# A nanobody against a Curtobacterium glutamine amidotransferase domain protein

The starting design was a nanobody modelled with all three CDRs against a largely helical face of its target, a glutamine amidotransferase type-2 domain-containing protein from Curtobacterium sp. Leaf261. All structures here, and every verdict on whether a swap helped binding, came from computation rather than experiment.

Target: MDAHGSPARTTLAAHMNAMRQPRLDTDCTGRITVVADGSSAGTDERRAVLVDLGHAFVTTDDAELVAHLVERALAVDQDFVAAVRVAMVQLAGARPFVVLDAESGRLLLAEPAAWSGGVVRELTA

Starting nanobody: EVQLLESGGGLVQPGGSLRLSCAASGRTSRIQRMAWFRQAPGKERELVSEIVLGGFTNYADSVKGRFTISRDNSKNTLYLQMNSLKPEDTAVYYCNALSITSYGTNSYWGQGTLVTVSS

The two are predicted to dock like this:
């Protein structure tokens, strides 16, 4: 059991264990935790834009990029679900990700799709 | 709601250029992504290029280096500059916009504009 012992963190771990090469990363503030497969080449244009906006990166993980995209969207609109939808569309990829908001304890699964924007659903323990 | 109107299609020779436009009207304030899709006869509709709020862009491999997507936010107009056109670029080109709220994502489509690349 991790330091939180929360059902949301247990559910997050279950989703992480179902992935091929899972990565777990947080945004600059620690509020947003993301689990997703894979890593970018470290030269992703979205990453460079976020660095210019003051975001700091320590990995090349796709999960880290997503966490910062959610963070940026939250700065514009404090609605967590909407922020995850915006980040999902901005990711422009087919890889699903799971997002935990430490403030609300809410856990969302995002499944991107280029044609429809994808689906976001809330996960419960 | 959002209405999308494409223009700029036509007949062009291989190696030529065209610029497509898509004017968005209505409730445009929640648009987070605009994109160009195309559908050639007998084929599935495919993503050509997309631009998200904040300026991130993406291109299909088949058009990279030849096509450029851009958006004029003051006019709510999406553009696709198509250079070095090939016969395989022949298709109906559709403008798409995604509008995002906490309640869902709404997808809007234009009527399409025909691009024909032929000698």
């Amino acid at each position: 059991m991790d330091a939180h012992g929360s059902p949301a963190r247990t559910t997050l771990a279950a989703h992480m264990n179902a992935m091929r090469q899972p990565r777990l990363d947080t945004d600059c503030t620690g509020r947003i935790t993301v689990v997703a497969d894979g890593s970018s080449a470290g030269t992703d244009e979205r990453r460079a834009v976020l660095v210019d906006l003051g975001h700091a990166f320590v990995t090349t993980d796709d999960a880290e990029l997503v966490a910062h995209l959610v963070e940026r969207a939250l700065a514009v609109d404090q609605d967590f679900v909407a922020a995850v939808r915006v980040a999902m569309v901005q990711l422009a990829g087919a890889r699903p990700f799971v997002v935990l908001d430490a403030e609300s304890g809410r856990l969302l699964l995002a499944e991107p799709a280029a044609w429809s924007g994808g689906v976001v659903r809330e996960l419960t323990a | 709601e959002v209405q999308l109107l494409e223009s700029g299609g036509g007949l062009v020779q291989p190696g030529g250029s065209l610029r497509l436009s898509c004017a968005a009207s209505g409730r445009t304030s929640r648009i987070q992504r605009m994109a160009w899709f195309r559908q050639a006869p007998g084929k599935e509709r495919e993503l050509v290029s997309e631009i998200v709020l904040g300026g991130f862009t993406n291109y299909a491999d088949s058009v990279k280096g030849r096509f450029t997507i851009s958006r004029d936010n003051s006019k709510n107009t999406l553009y696709l500059q198509m250079n070095s056109l090939k016969p395989e670029d022949t298709a109906v080109y559709y403008c798409n916009a995604l509008s995002i709220t906490s309640y869902g994502t709404n997808s809007y489509w234009g009527q399409g504009t025909l691009v024909t690349v032929s000698s």

Numbering is sequential along each chain. In CDR2, F56 lay among target R46, V49, L69 and Q90. CDR1 and CDR3 covered the target helix carrying R85, V86 and V89, while framework F37 rested on target A114 and W115. Swaps always refer to the nanobody, and each candidate was built from the current lead and compared with it.

## Around target V89 and W115

The first candidate was R33L+L98I. In CDR1, R33 had touched target V89 and hydrogen-bonded to the A114 backbone, while L98 in CDR3 lay against V89 and S116. The pair ranked worse and could not be placed reliably. Leucine cannot make that side-chain hydrogen bond and isoleucine branches closer to the backbone, but either swap could have been responsible.

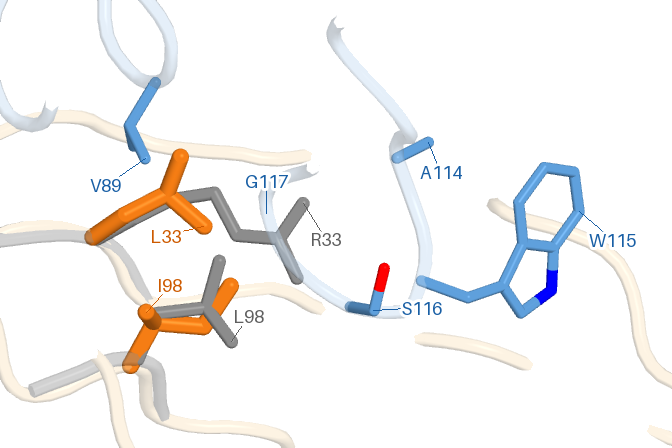
R33L+L98I overlaid on the earlier pose near target V89 and A114, with old side chains gray, new ones orange and target residues blue. Throughout, dashed lines are the polar contacts of just the one model drawn; the text goes by what most predictions agree on, which may be fewer bonds.

N96Y changed a residue at the base of CDR3 that only grazed target W115. Computed binding went down, and no dependable pose emerged. A large ring may not have fitted there.

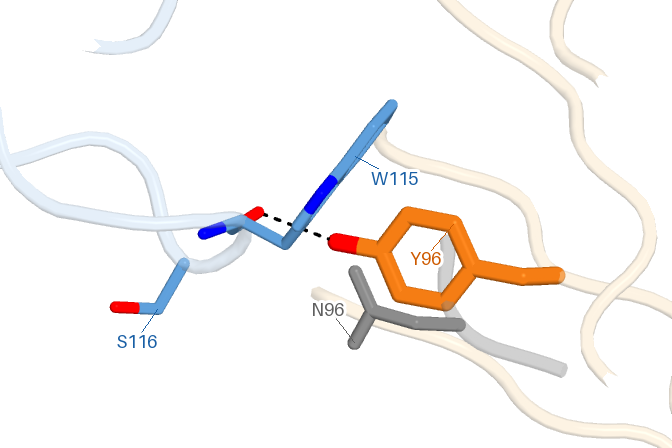
N96Y beside target W115 and S116.

V52T altered a CDR2 valine resting on target Q90. It was predicted to be tolerated, with about the same rank, and was not kept. Threonine met Q90 too, probably because it has nearly the same branched shape.

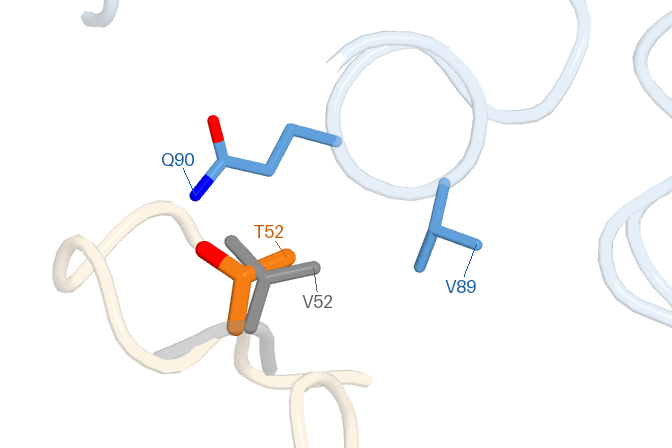
V52T beside target V89 and Q90.

## CDR1 and the CDR3 edge near target R85

Q32H+T105V replaced a CDR1 glutamine lying on target V86 and a CDR3 threonine that brushed R85 and S116. It came out behind in the prediction. With no trustworthy pose, the loss could not be traced to either swap.

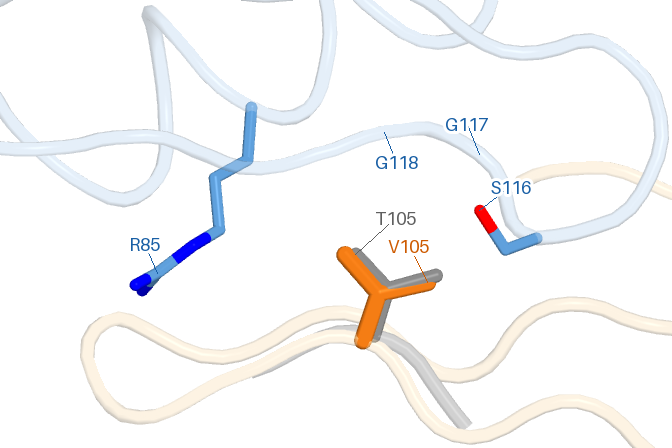
T105V near target R85, S116 and G117.

G104E+T105K put charges at two CDR3 positions that had only skimmed the target, both at R85 and T105 also at S116. This was inferior by the score, and its placement was uncertain. Lysine might have been repelled by R85, or the loop might have had trouble accommodating two long side chains.

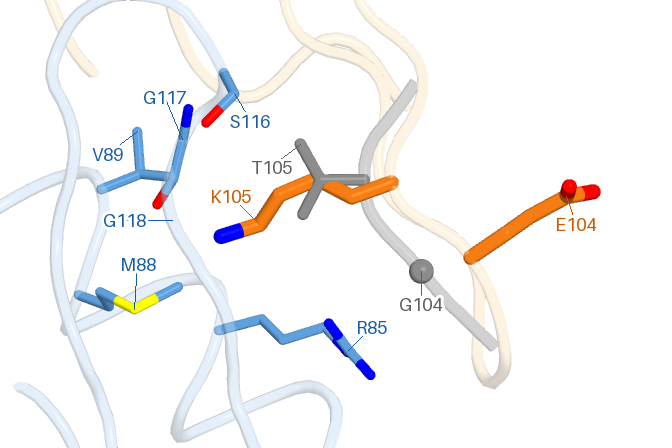
G104E+T105K overlaid on the earlier pose near target R85 and S116.

## CDR2 and CDR3 on the target helices

G55V added a side chain at a CDR2 position with no consistent target contact. Computed binding went up sharply, and this became the current lead. V55 settled on target V49, nanobody L53 gained target R72 and A73, and nanobody R30 formed a salt bridge with D77. In exchange, R33 gave up its bond to A114, L98 left S116 and I100 left V89. Valine probably covered an exposed hydrophobic spot, and it may also have steadied the loop and so changed how the whole nanobody sat.

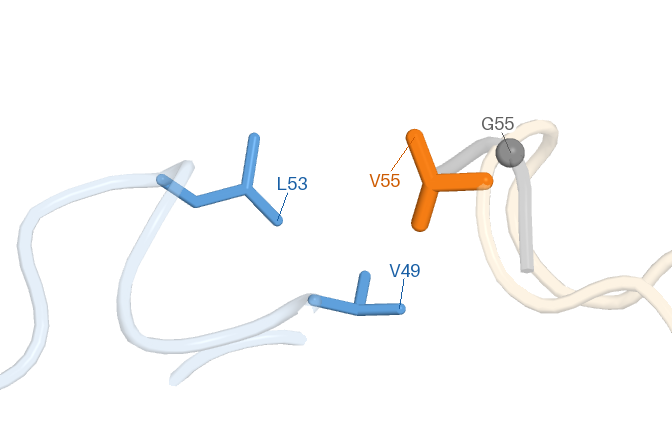
G55V, with the two binders superimposed, near target V49 and L53.

Next came G104D+T105V. In the current lead, G104 brushed target R85 and T105 had no lasting contact. The candidate ranked better and was carried forward. Both new residues only grazed R85, with V105 also near G117, but nanobody Y103 gained a backbone hydrogen bond to R85. Aspartate may have complemented the arginine's charge, although no salt bridge appeared. T105V had also been part of an earlier losing pair, so its own contribution remained unclear.

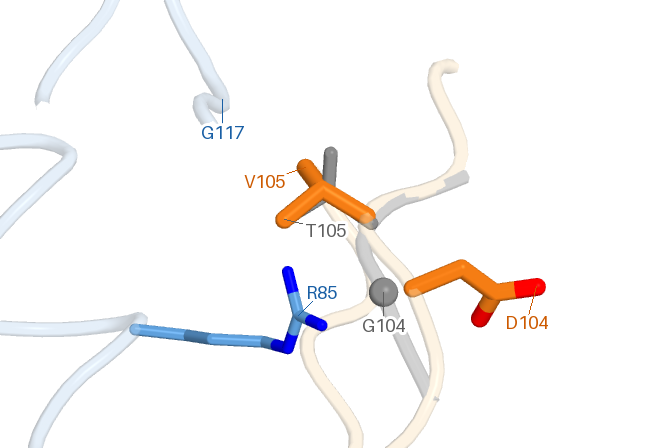
G104D+T105V near target R85 and G117.

V52P+F56L changed two CDR2 contacts: V52 on target Q90, and F56, by then surrounded by R46, V49, L50, L69, R72 and Q90. It ranked far worse. P52 still met Q90, but L56 reached only E45 and V49, and the nanobody shifted. Its L53 lost R72 and A73, and R33 left V89, while contacts formed with target A114, W115 and S116. Leucine probably could not fill the ring's place, though proline may also have distorted the loop.

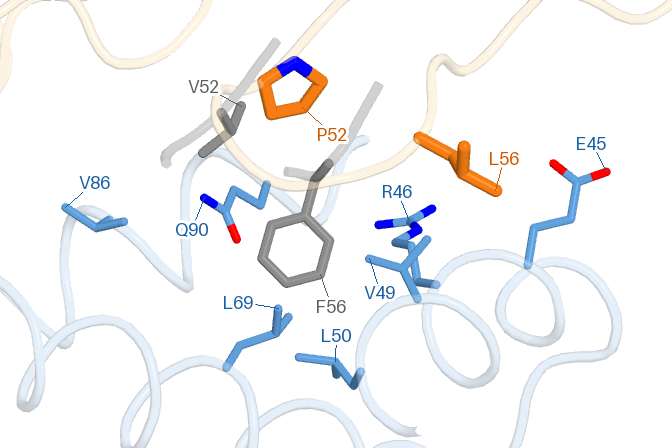
V52P+F56L among target E45, R46, V49, L69 and Q90.

R30I+V52A replaced the arginine paired with target D77 and shortened the valine on Q90. The prediction put it far behind, without a credible pose. Isoleucine cannot form a salt bridge and alanine offers less surface, so both swaps plausibly cost something.

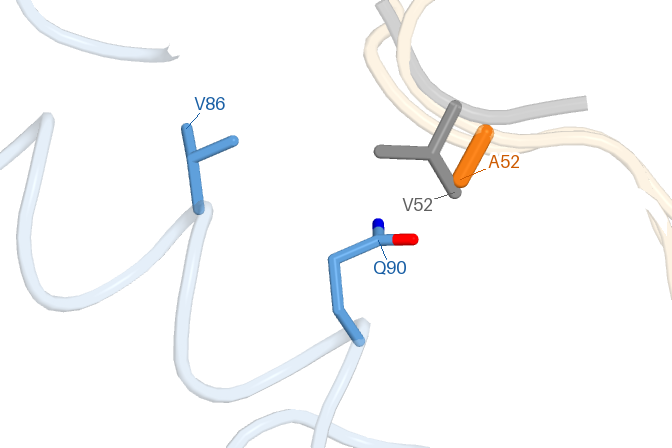
V52A near target V86 and Q90.

In V55I+S102G, the outgoing valine had covered target V49, and the CDR3 serine had touched V81 while its backbone hydrogen-bonded to R85. Computed binding fell steeply. I55 lay on R72 instead of V49, G102 made only faint contacts, and Y103 lost its bond to R85. New contacts from F37, I100 and Y103 to target W115, A82 and V81, respectively, did not compensate. Glycine may have loosened CDR3, or isoleucine may have been too large for the valine's spot.

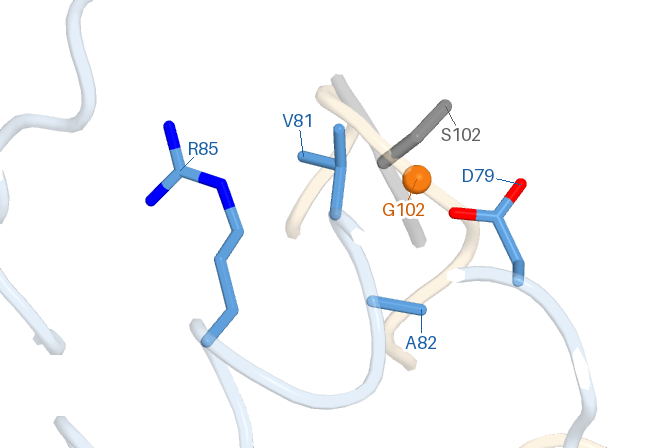
S102G near target D79, V81, A82 and R85.

V55G+I100L removed the side chain on target V49 and reshaped the CDR3 residue lying on R85 and V86. It was predicted to be very damaging, and the nanobody found no reliable position. This agreed with the earlier gain from G55V, although I100L could have added to the loss.

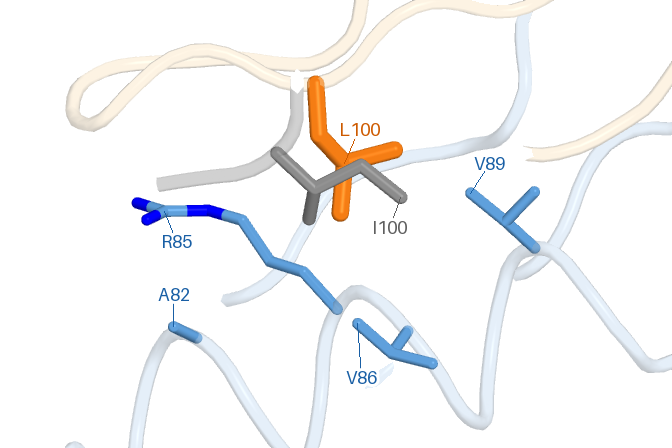
I100L near target R85, V86 and V89.

Y103S+V105A trimmed two CDR3 residues. Y103 had bonded to target R85 through its backbone, and V105 had skimmed R85 and G117. The candidate ranked worse. S103 merely brushed R85, and A105 had no persistent contact. Serine has the same backbone atoms as tyrosine, so the lost bond suggested that the larger side chains had helped position the loop.

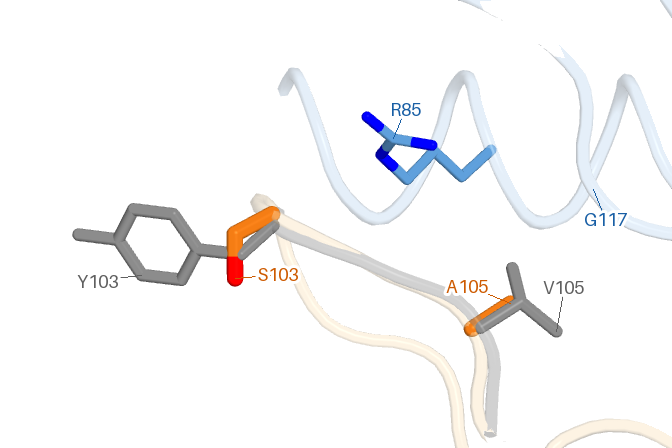
Y103S+V105A near target R85 and G117.

## The patch around target V76 and D77

L53A shortened the CDR2 leucine that spanned target R72, A73, V76 and V86. This single swap was far inferior by the score. Alanine kept just a faint touch on V86. The leucine had apparently been filling a greasy patch between two helices, which a methyl group could not reach across.

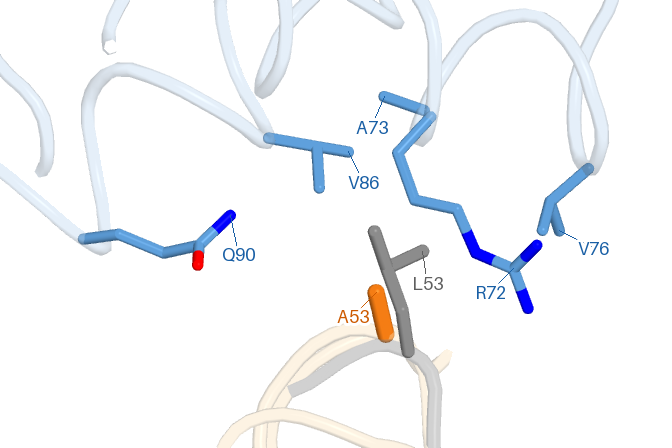
Nanobody L53A near target R72, A73, V76 and V86.

R30K+Q32Y changed the CDR1 arginine paired with target D77 and the glutamine on V86. It came out ahead in the prediction and became the current lead. K30 kept the salt bridge, Y32 lay against V76, D77 and V86 while hydrogen-bonding to D77, and I100 regained V89. Tyrosine can cover hydrophobic surface and reach a carboxylate with its hydroxyl, which the shorter histidine tried earlier may not have managed. That made Q32Y the likelier contributor, though it was never tested alone.

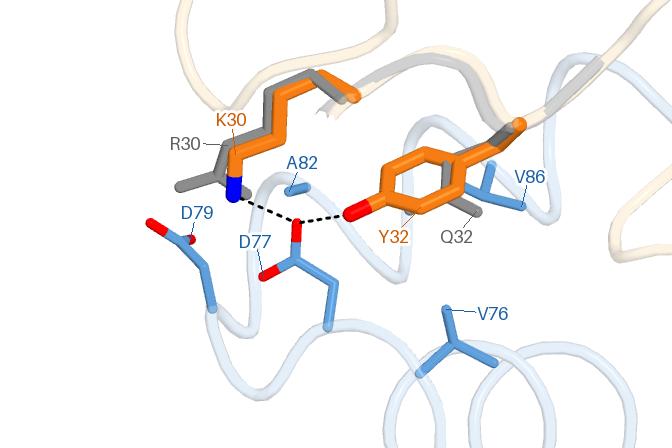
R30K+Q32Y near target V76, D77 and V86.

Y32K+F56R turned two rings into positive charges. Y32 had held target V76, D77 and V86, and F56 had occupied the hollow around V49, L50 and L69. Computed binding dropped heavily, leaving no convincing pose. Both flat packing surfaces were gone, and R56 would probably have faced repulsion from target R46 and R72.

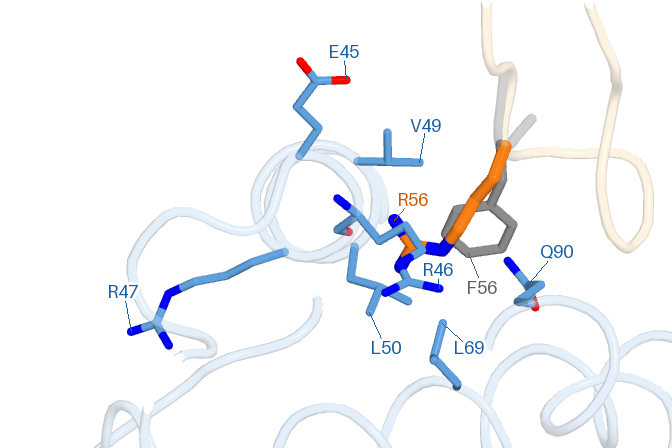
F56R overlaid on the earlier pose near target R46, V49, L50 and L69.

## What this target wants from a binder

The best design carried R30K+Q32Y+G55V+G104D+T105V. It ranked far better than the start and had a confidently predicted interface.

Its sequence: EVQLLESGGGLVQPGGSLRLSCAASGRTSKIYRMAWFRQAPGKERELVSEIVLGVFTNYADSVKGRFTISRDNSKNTLYLQMNSLKPEDTAVYYCNALSITSYDVNSYWGQGTLVTVSS

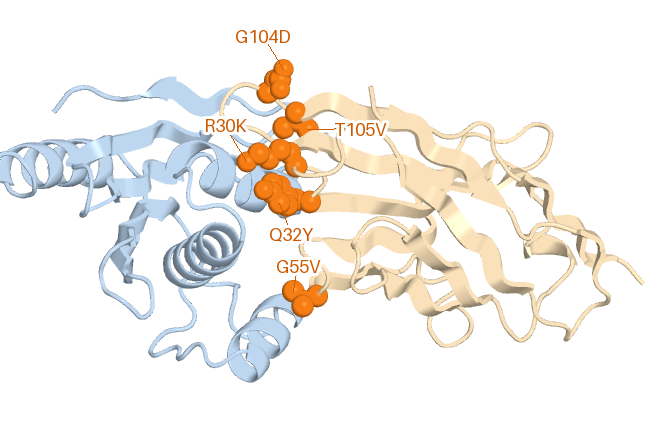
The whole final complex, with the target pale blue, the nanobody pale orange and the changed side chains as orange spheres.

The predictions favored hydrophobic coverage of the target helices by CDR2. The clearest evidence, from single swaps, was for valine at nanobody position 55 against target V49, and leucine at 53 across R72, A73, V76 and V86. Phenylalanine at 56 appeared to suit the hollow by V49, L50 and L69, although it was only replaced in pairs. Position 52, on target Q90, accepted either valine or threonine.

Around that core, the models preferred a positive residue at 30 and tyrosine at 32, both engaging target D77. CDR3 did best with L98 and I100 on the helix bearing V86 and V89, S102 and Y103 holding backbone bonds to R85, and D104 and V105 at the edge.

The predictions argued against shrinking L53 or putting tyrosine at 96. More tentatively, since those swaps came in pairs, they disfavored removing the charge at 30, giving up the rings at 32 and 56, and trimming the CDR3 side chains near target R85.